Q: What surface of segregation and condensation protein B, from Clostridium botulinum, does this minibinder cover?

Target: MNKDHEEQLEINEVSQKNKYKSIIESLLFMSGEPINIKDLATILNCKQDKVSSLLNEMKNSYVGKDRGIKILIHNRAVQLVTKPENSIYVEKLLKTNVRQSLSQAALETLSIIAYKQPITRVAIDEIRGVKSDRAIYTLLEKNIIKECGRLDVPGKPILYGTTEEFLKFFGLDSIEAIPNLEDLLKEFSKEEN

Starting binder: DLLREILKNERTRERIREGARELLRAKRSGGDVDRAEVRLIEAVLEALLRRNFFDFFFFLRRR

Predicted starting complex, target first:
Amino acid sequence: MNKDHEEQLEINEVSQKNKYKSIIESLLFMSGEPINIKDLATILNCKQDKVSSLLNEMKNSYVGKDRGIKILIHNRAVQLVTKPENSIYVEKLLKTNVRQSLSQAALETLSIIAYKQPITRVAIDEIRGVKSDRAIYTLLEKNIIKECGRLDVPGKPILYGTTEEFLKFFGLDSIEAIPNLEDLLKEFSKEEN
Amino acid sequence: DLLREILKNERTRERIREGARELLRAKRSGGDVDRAEVRLIEAVLEALLRRNFFDFFFFLRRR
Repeated sequence: MNKDHEEQLEINEVSQKNKYKSIIESLLFMSGEPINIKDLATILNCKQDKVSSLLNEMKNSYVGKDRGIKILIHNRAVQLVTKPENSIYVEKLLKTNVRQSLSQAALETLSIIAYKQPITRVAIDEIRGVKSDRAIYTLLEKNIIKECGRLDVPGKPILYGTTEEFLKFFGLDSIEAIPNLEDLLKEFSKEEN
Repeated sequence: DLLREILKNERTRERIREGARELLRAKRSGGDVDRAEVRLIEAVLEALLRRNFFDFFFFLRRR
């Protein structure tokens, strides 16, 4: 009797957890945007720590190779996302990819700005060996770069830098999260020896 | 960290390895270091985009 009562309580707790997980999954599916853990806790009328625990348990249900989605938690916000190993198939369905999002010229220009900001158009053109006016216009229009001042020389040319949208576009917490080129060189120079 | 994550993809690792080798050779030979740096940076940014691509465009909210 005592043993049967404890087993029934455990079954009820699992059933309640499964209800919460089901609700969270529906909310994440319908949202299409990250949902703050605080907001999930409010909707479920429970503590944030409980939502976090449930989310960690839910992550385990997506680890199987036969699952194509996963839970992404970032800056205390949560979303359902597709697994990166399936990106080529999702790109085919949506008829989009990295190169269609940004032209080769725009990506080259953005790479220079990301690593050498603040930088003028003339300096960008010198590195590229071609004019960057169109690429800069495109990046400004997409709000991936911004004007962040003027160089104090005759002509007062505009200085360009990256934005918060750049960080979001590349999934970076900060500009300093971009891999250091010297560390990359050191890593692969060992392979030459 | 982020570098180790993007290097887990074999194709990405190979592209970045090739870019790093080009940069090292440009530094040694007095070649165009700036251009080699840009190519390596491009490979890194493309890897970051592919890693993050599903977050923004591939969520199944319509269906």

A: A largely helical one. The binder's first two helices meet the target's C-terminal stretch, around Leu184 and Phe188, while its third runs past target Tyr115 and Phe170 toward Val81. All structures and binding effects here come from prediction, not laboratory tests.

Q: Is L24R+F56R+F57Y in the binder predicted to help or hurt?

A: It helps, and becomes the reference, the design to beat. Binder Leu24 lay against target Leu185 and Ser189; arginine hydrogen-bonds to the Leu185 backbone and reaches Glu192 for a salt bridge. Binder Tyr57 finds target Leu94, whereas position 56 stays unengaged. Either gain could be responsible.

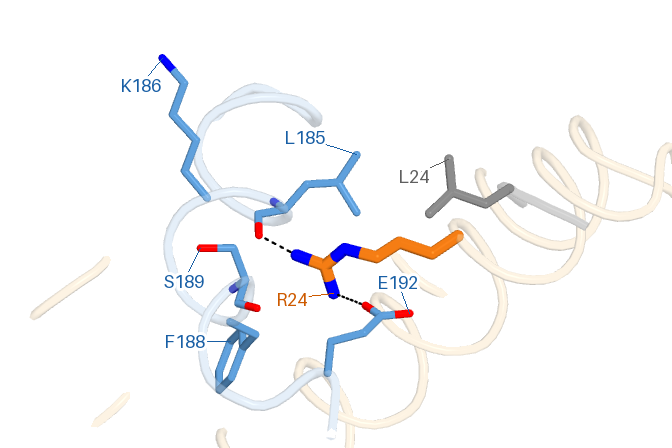
L24R near target Leu185 and Glu192, with the old side chain gray, the new one orange and target residues blue. Here and below, any dashes link polar atoms that lie close in one sampled model; the text counts only contacts that most of the models share.

Q: Is L2F+E5A+E42Q a predicted improvement or regression over that reference?

A: A regression. Binder Phe2 meets target Leu172 and Ala177 more fully than leucine did, Ala5 drops a faint contact, and Gln42 keeps target Glu108 while hydrogen-bonding to Gln104. However, the binder moves, and its Arg51 and Asn52 lose target Gly171, which may outweigh those gains.

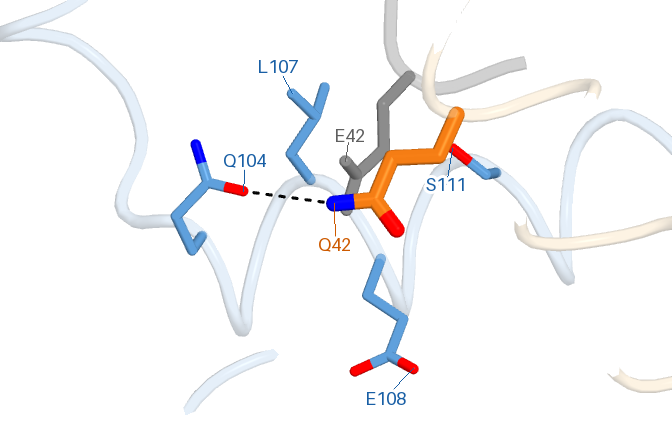
E42Q beside target Gln104, Leu107 and Glu108.

Q: Does R17Y+D34Y+L48V+N52W make a better binder in the predictions?

A: No, a far worse one. The two tyrosines give up salt bridges to target Glu191 and Lys116, and Val48 loses target Leu172. Binder Asn52 hydrogen-bonded to the backbone of target Lys168 and Phe169; tryptophan instead lies against target Leu72 and Val81 as the binder repositions. Rings seem poor replacements for these polar links.

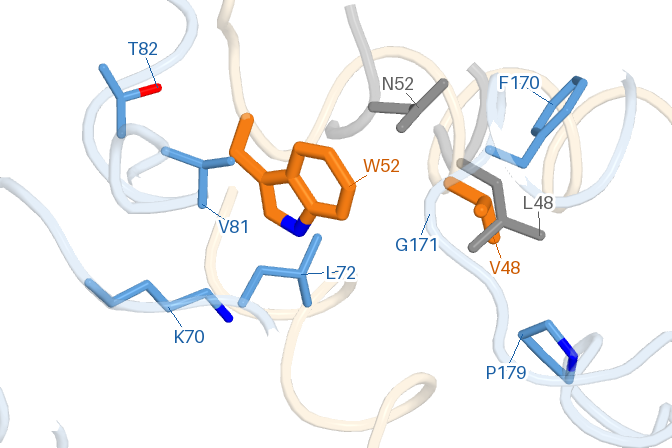
N52W and L48V near target Leu72, Val81 and Phe170, with the old binder overlaid on the new pose.

Q: Suppose someone swaps in R17Q+R35M+F54Y+F59Y. Is an upgrade expected?

A: No, more of a wash. Binder Gln17 stays on target Phe188 and replaces the Glu191 salt bridge with a hydrogen bond, so that charge looks dispensable. Met35, like the arginine, only grazes the target. The tyrosines make new contacts around target Ser87 and Gly32, without net benefit.

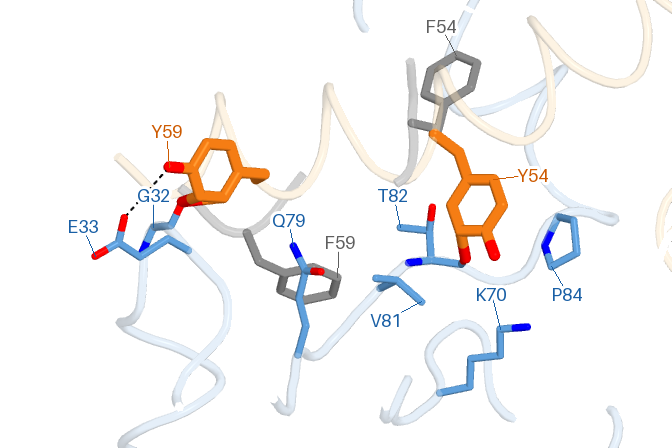
F54Y and F59Y with target Gly32, Glu33, Thr82 and Pro84.

Q: Would N9S+K27I+R61H be expected to raise or lower binding?

A: Neither, most likely. Binder Asn9 loses target Glu85, and positions 27 and 61 lose glancing contacts with target Leu185 and Gly32. These apparently contribute little.

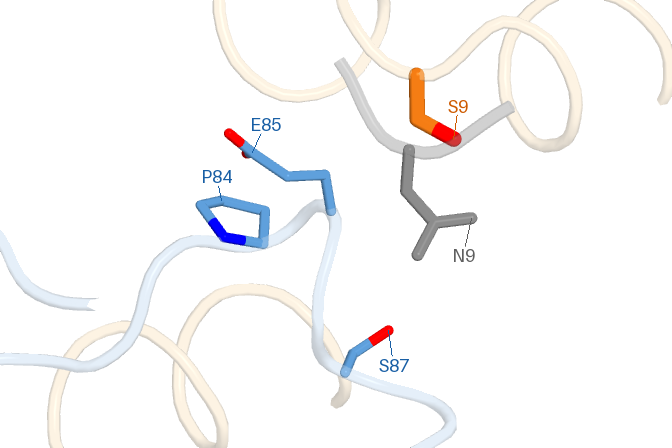
N9S near target Pro84, Glu85 and Ser87.

Q: Should A20K+L40Y+N52Y help or hurt?

A: It is predicted to hurt badly. Binder Ala20 sat against target Phe188, a contact the long lysine forfeits, though Tyr40 adds target Leu185. Tyr52 abandons the target backbone around Phe169 for Leu72 and Val81, and the binder settles differently. The echo of tryptophan suggests that rings suit position 52 poorly.

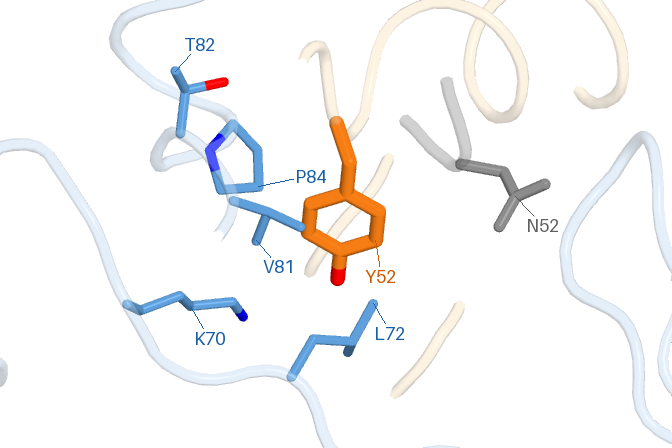
N52Y near target Lys70, Leu72 and Val81, with the old binder superimposed on the new pose.

Q: For modelled binding, is L2V+N9I+I16L+I41A an improvement or a regression?

A: An improvement, and the new reference. Binder Val2 firms up contact with target Leu172 and Pro179, Ile9 moves from target Glu85 to Pro84, and Leu16 adds target Leu184 to Phe188. Binder Ile41 touched target Ser111, Tyr115 and Leu181; alanine keeps only Tyr115, yet binder Leu45 and Leu48 gain hydrophobic partners. Less bulk may let the third helix sit closer, though no substitution is isolated.

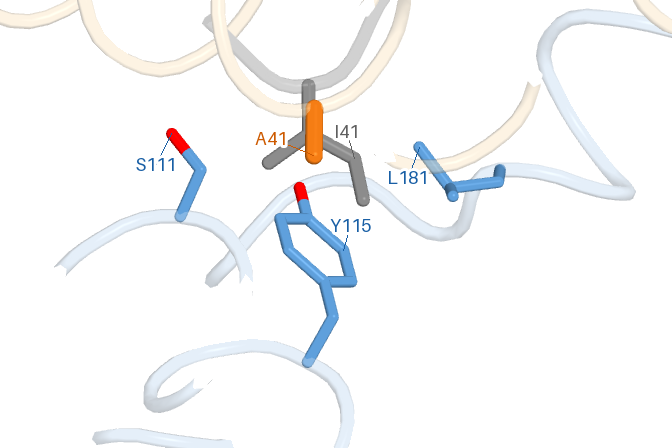
I41A facing target Ser111, Tyr115 and Leu181.

Q: Is R11E+K27R+N52K predicted to make a better binder?

A: No, it's no different. Binder Glu11 sheds a marginal contact, and Arg27 preserves lysine's salt bridge to target Glu182. Lys52 gives up asparagine's contacts with target Phe169 through Gly171 but hydrogen-bonds to the Lys168 backbone. A flexible polar chain seems acceptable here.

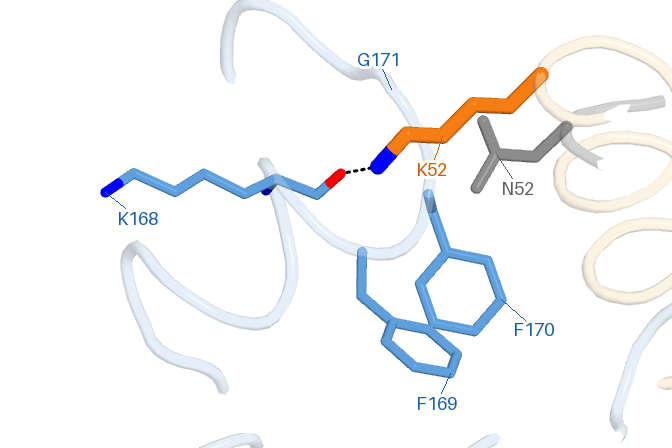
N52K alongside target Lys168 through Gly171.

Q: Would swapping in L3I+T12S+F54Y be a predicted upgrade?

A: No, a wash. Binder Ile3 keeps target Leu184 and adds Pro179, while position 12 remains unengaged. Tyr54 adds hydrogen bonds to target Ser87 and Glu91, both already touched by phenylalanine. Such bonds may only repay the cost of displacing water.

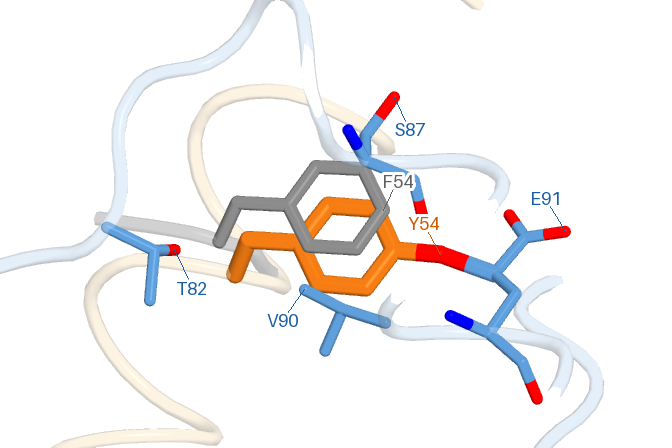
F54Y beside target Ser87, Val90 and Glu91.

Q: Relative to the reference, should R21I+L45F+Y57N raise or lower binding?

A: Lower it, most likely. Binder Ile21 cannot keep arginine's salt bridge to target Glu192, and Asn57 loses tyrosine's contacts with target Leu94 and Thr96. Phe45 leaves target Leu107 and Leu110 for a cluster including Tyr115 and Phe166, while binder Leu48 loses target Pro179. The larger ring evidently doesn't rescue the variant, and might contribute to the loss.

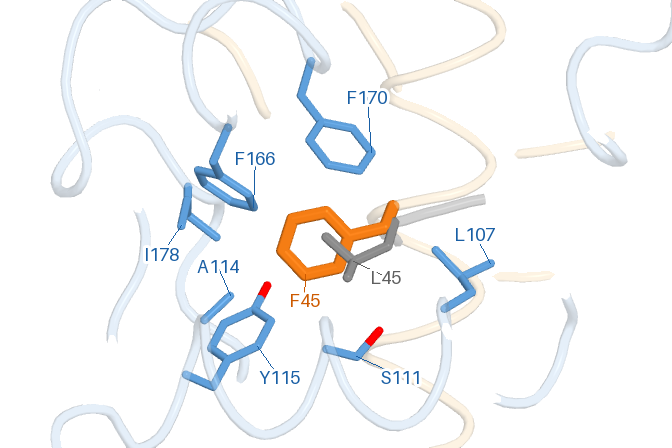
L45F among target Leu107, Tyr115, Phe166 and Phe170.

Q: Does R17K+L23Q+E46D+R63K help or hurt in the predictions?

A: It hurts. Binder Lys17 retains target Phe188 and Glu191, Asp46 gains a salt bridge to target Arg99, and position 63 stays free. Gln23 still touches target Leu185, but a polar amide probably suits that greasy neighbour less than leucine. Salt bridges to target Glu182 and Lys116 also disappear.

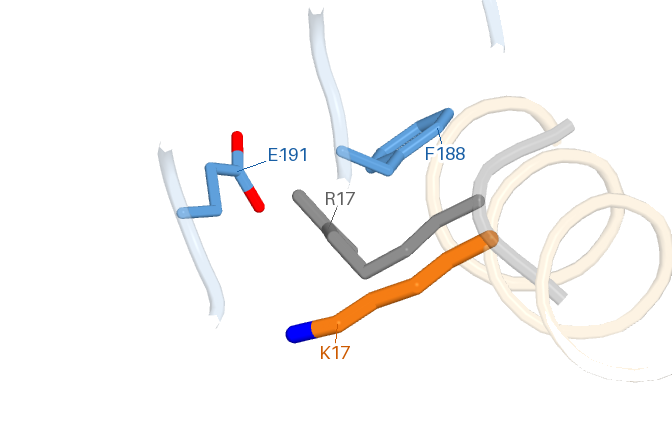
R17K with target Phe188 and Glu191.

Q: Is I6R+L23F+F53D expected to be an improvement or a regression?

A: A large regression. Binder Phe53 rested on target Thr96 and Val98; aspartate, small and charged, finds no partner. Arg6 loses a light touch on target Pro179, while Phe23 keeps target Leu185. The binder shifts and its Val2 and Leu3 lose their contacts, plausibly because hydrophobic support is gone.

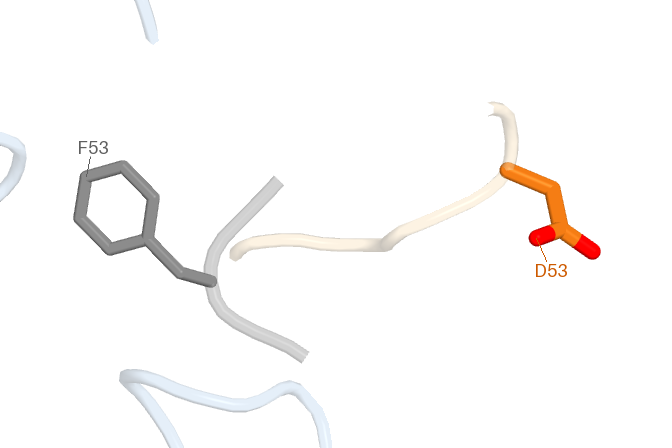
F53D, with the old binder overlaid on the new pose and no target residue near enough to draw.

Q: Does V2L+R11K+L48Q+R61N make a better binder, as modelled?

A: No, a worse one. Binder Leu2 loses target Leu172, and positions 11 and 61 swap minor contacts. Leu48 nestled among target Phe170, Leu172 and Pro179; glutamine gains a hydrogen bond to the Phe170 backbone but loses Pro179. That nonpolar patch probably prefers leucine.

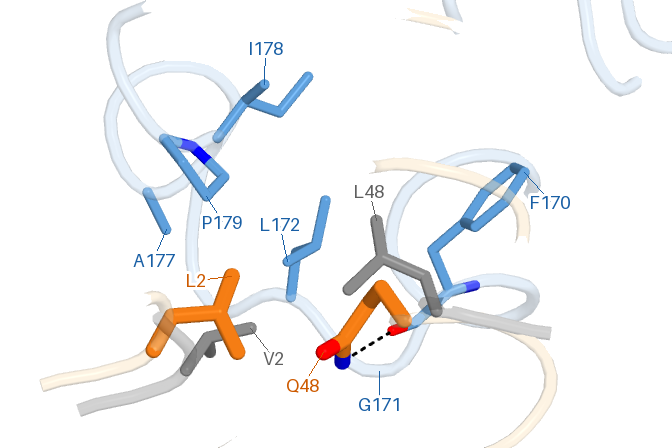
L48Q and V2L around target Phe170, Leu172 and Pro179.

Q: Suppose L23P+R51M+F54W goes in. Is that a predicted upgrade?

A: No, a steep downgrade. Binder Pro23 loses target Leu185 and probably disrupts the second helix. Met51 cannot make arginine's hydrogen bonds to the backbone of target Phe170 and Gly171. With the binder displaced, Trp54 leaves target Ser87 and Glu91 for the region around Thr82.

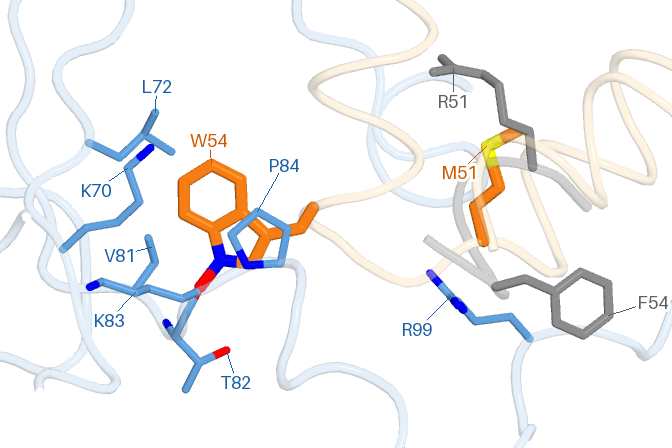
F54W and R51M with target Val81, Thr82 and Arg99, the old binder superimposed on the new pose.

Q: Would R4E+E42M+N52K+D55L be expected to raise or lower binding?

A: Neither; it likely stays unchanged. Binder position 4 remains unengaged, and Met42 meets target Glu108 as glutamate did. Lys52 only skims target Lys168 and Phe169, and Leu55 loses aspartate's links to target Leu72 and Gln79. The contacts don't explain why these losses cost so little.

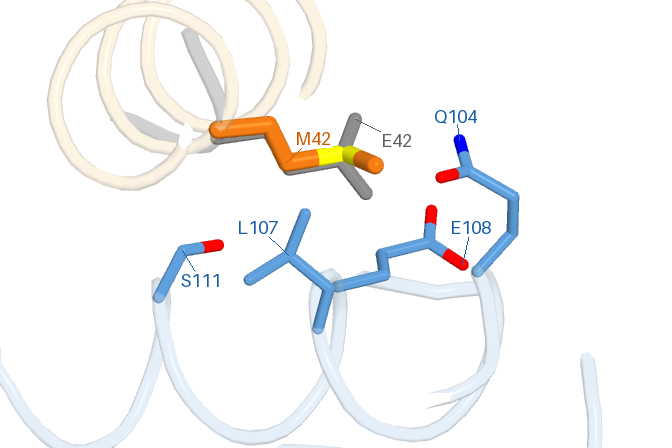
E42M near target Gln104, Leu107 and Glu108.

Q: Is I6D+E37Q+A41Q+F54L predicted to help or hurt?

A: It hurts greatly. Binder Gln37 lacks glutamate's charge, and both it and binder Asp34 end up without salt bridges to target Lys116. Gln41 puts polar bulk against target Tyr115 and Leu181, Asp6 loses a slight contact with target Pro179, and Leu54 trades target Glu91 for Val90. The blame may be shared.

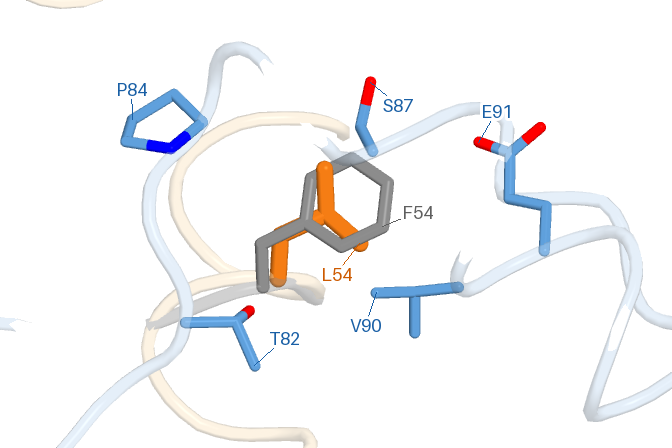
F54L beside target Ser87, Val90 and Glu91.

Q: Which design comes out best?

A: The one combining L24R+F56R+F57Y with L2V+N9I+I16L+I41A. It is predicted to bind far better than the start, with a confidently modelled interface.

Final binder: DVLREILKIERTRERLREGARELRRAKRSGGDVDRAEVRLAEAVLEALLRRNFFDRYFFLRRR

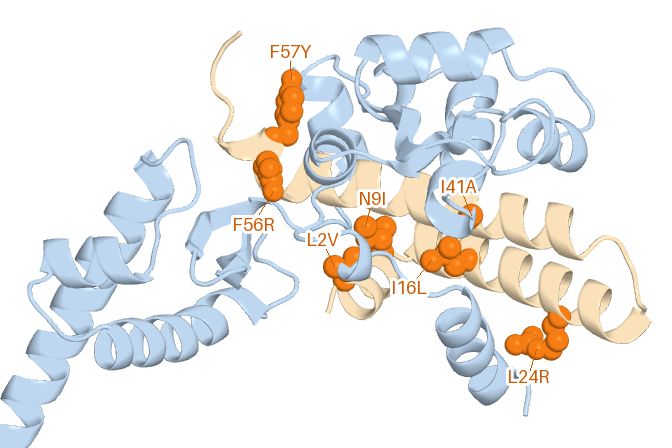
The final complex, target pale blue and binder pale orange, with side chains that differ from the start as orange spheres.

Q: What does this target want from a binder?

A: Substitutions come in groups, so individual preferences are inferences. The predictions favor a hydrophobic core: binder Val2, Leu45, Leu48 and Leu49 around target Phe170, Leu172 and Pro179; binder Leu16, Ala20 and Leu23 along target Leu184, Leu185 and Phe188; and a small residue at binder position 41. Aromatics suit binder positions 53 and 57, near target Thr96.

Around that core, they favor binder Arg21 and Arg24 facing target Glu192, binder Asp34 and Glu37 facing target Lys116, and binder Arg51 bonding to the target backbone. They disfavor rings at binder position 52, charge at 6 or 53, polar replacements at 23, 41 or 48, and proline within the second helix.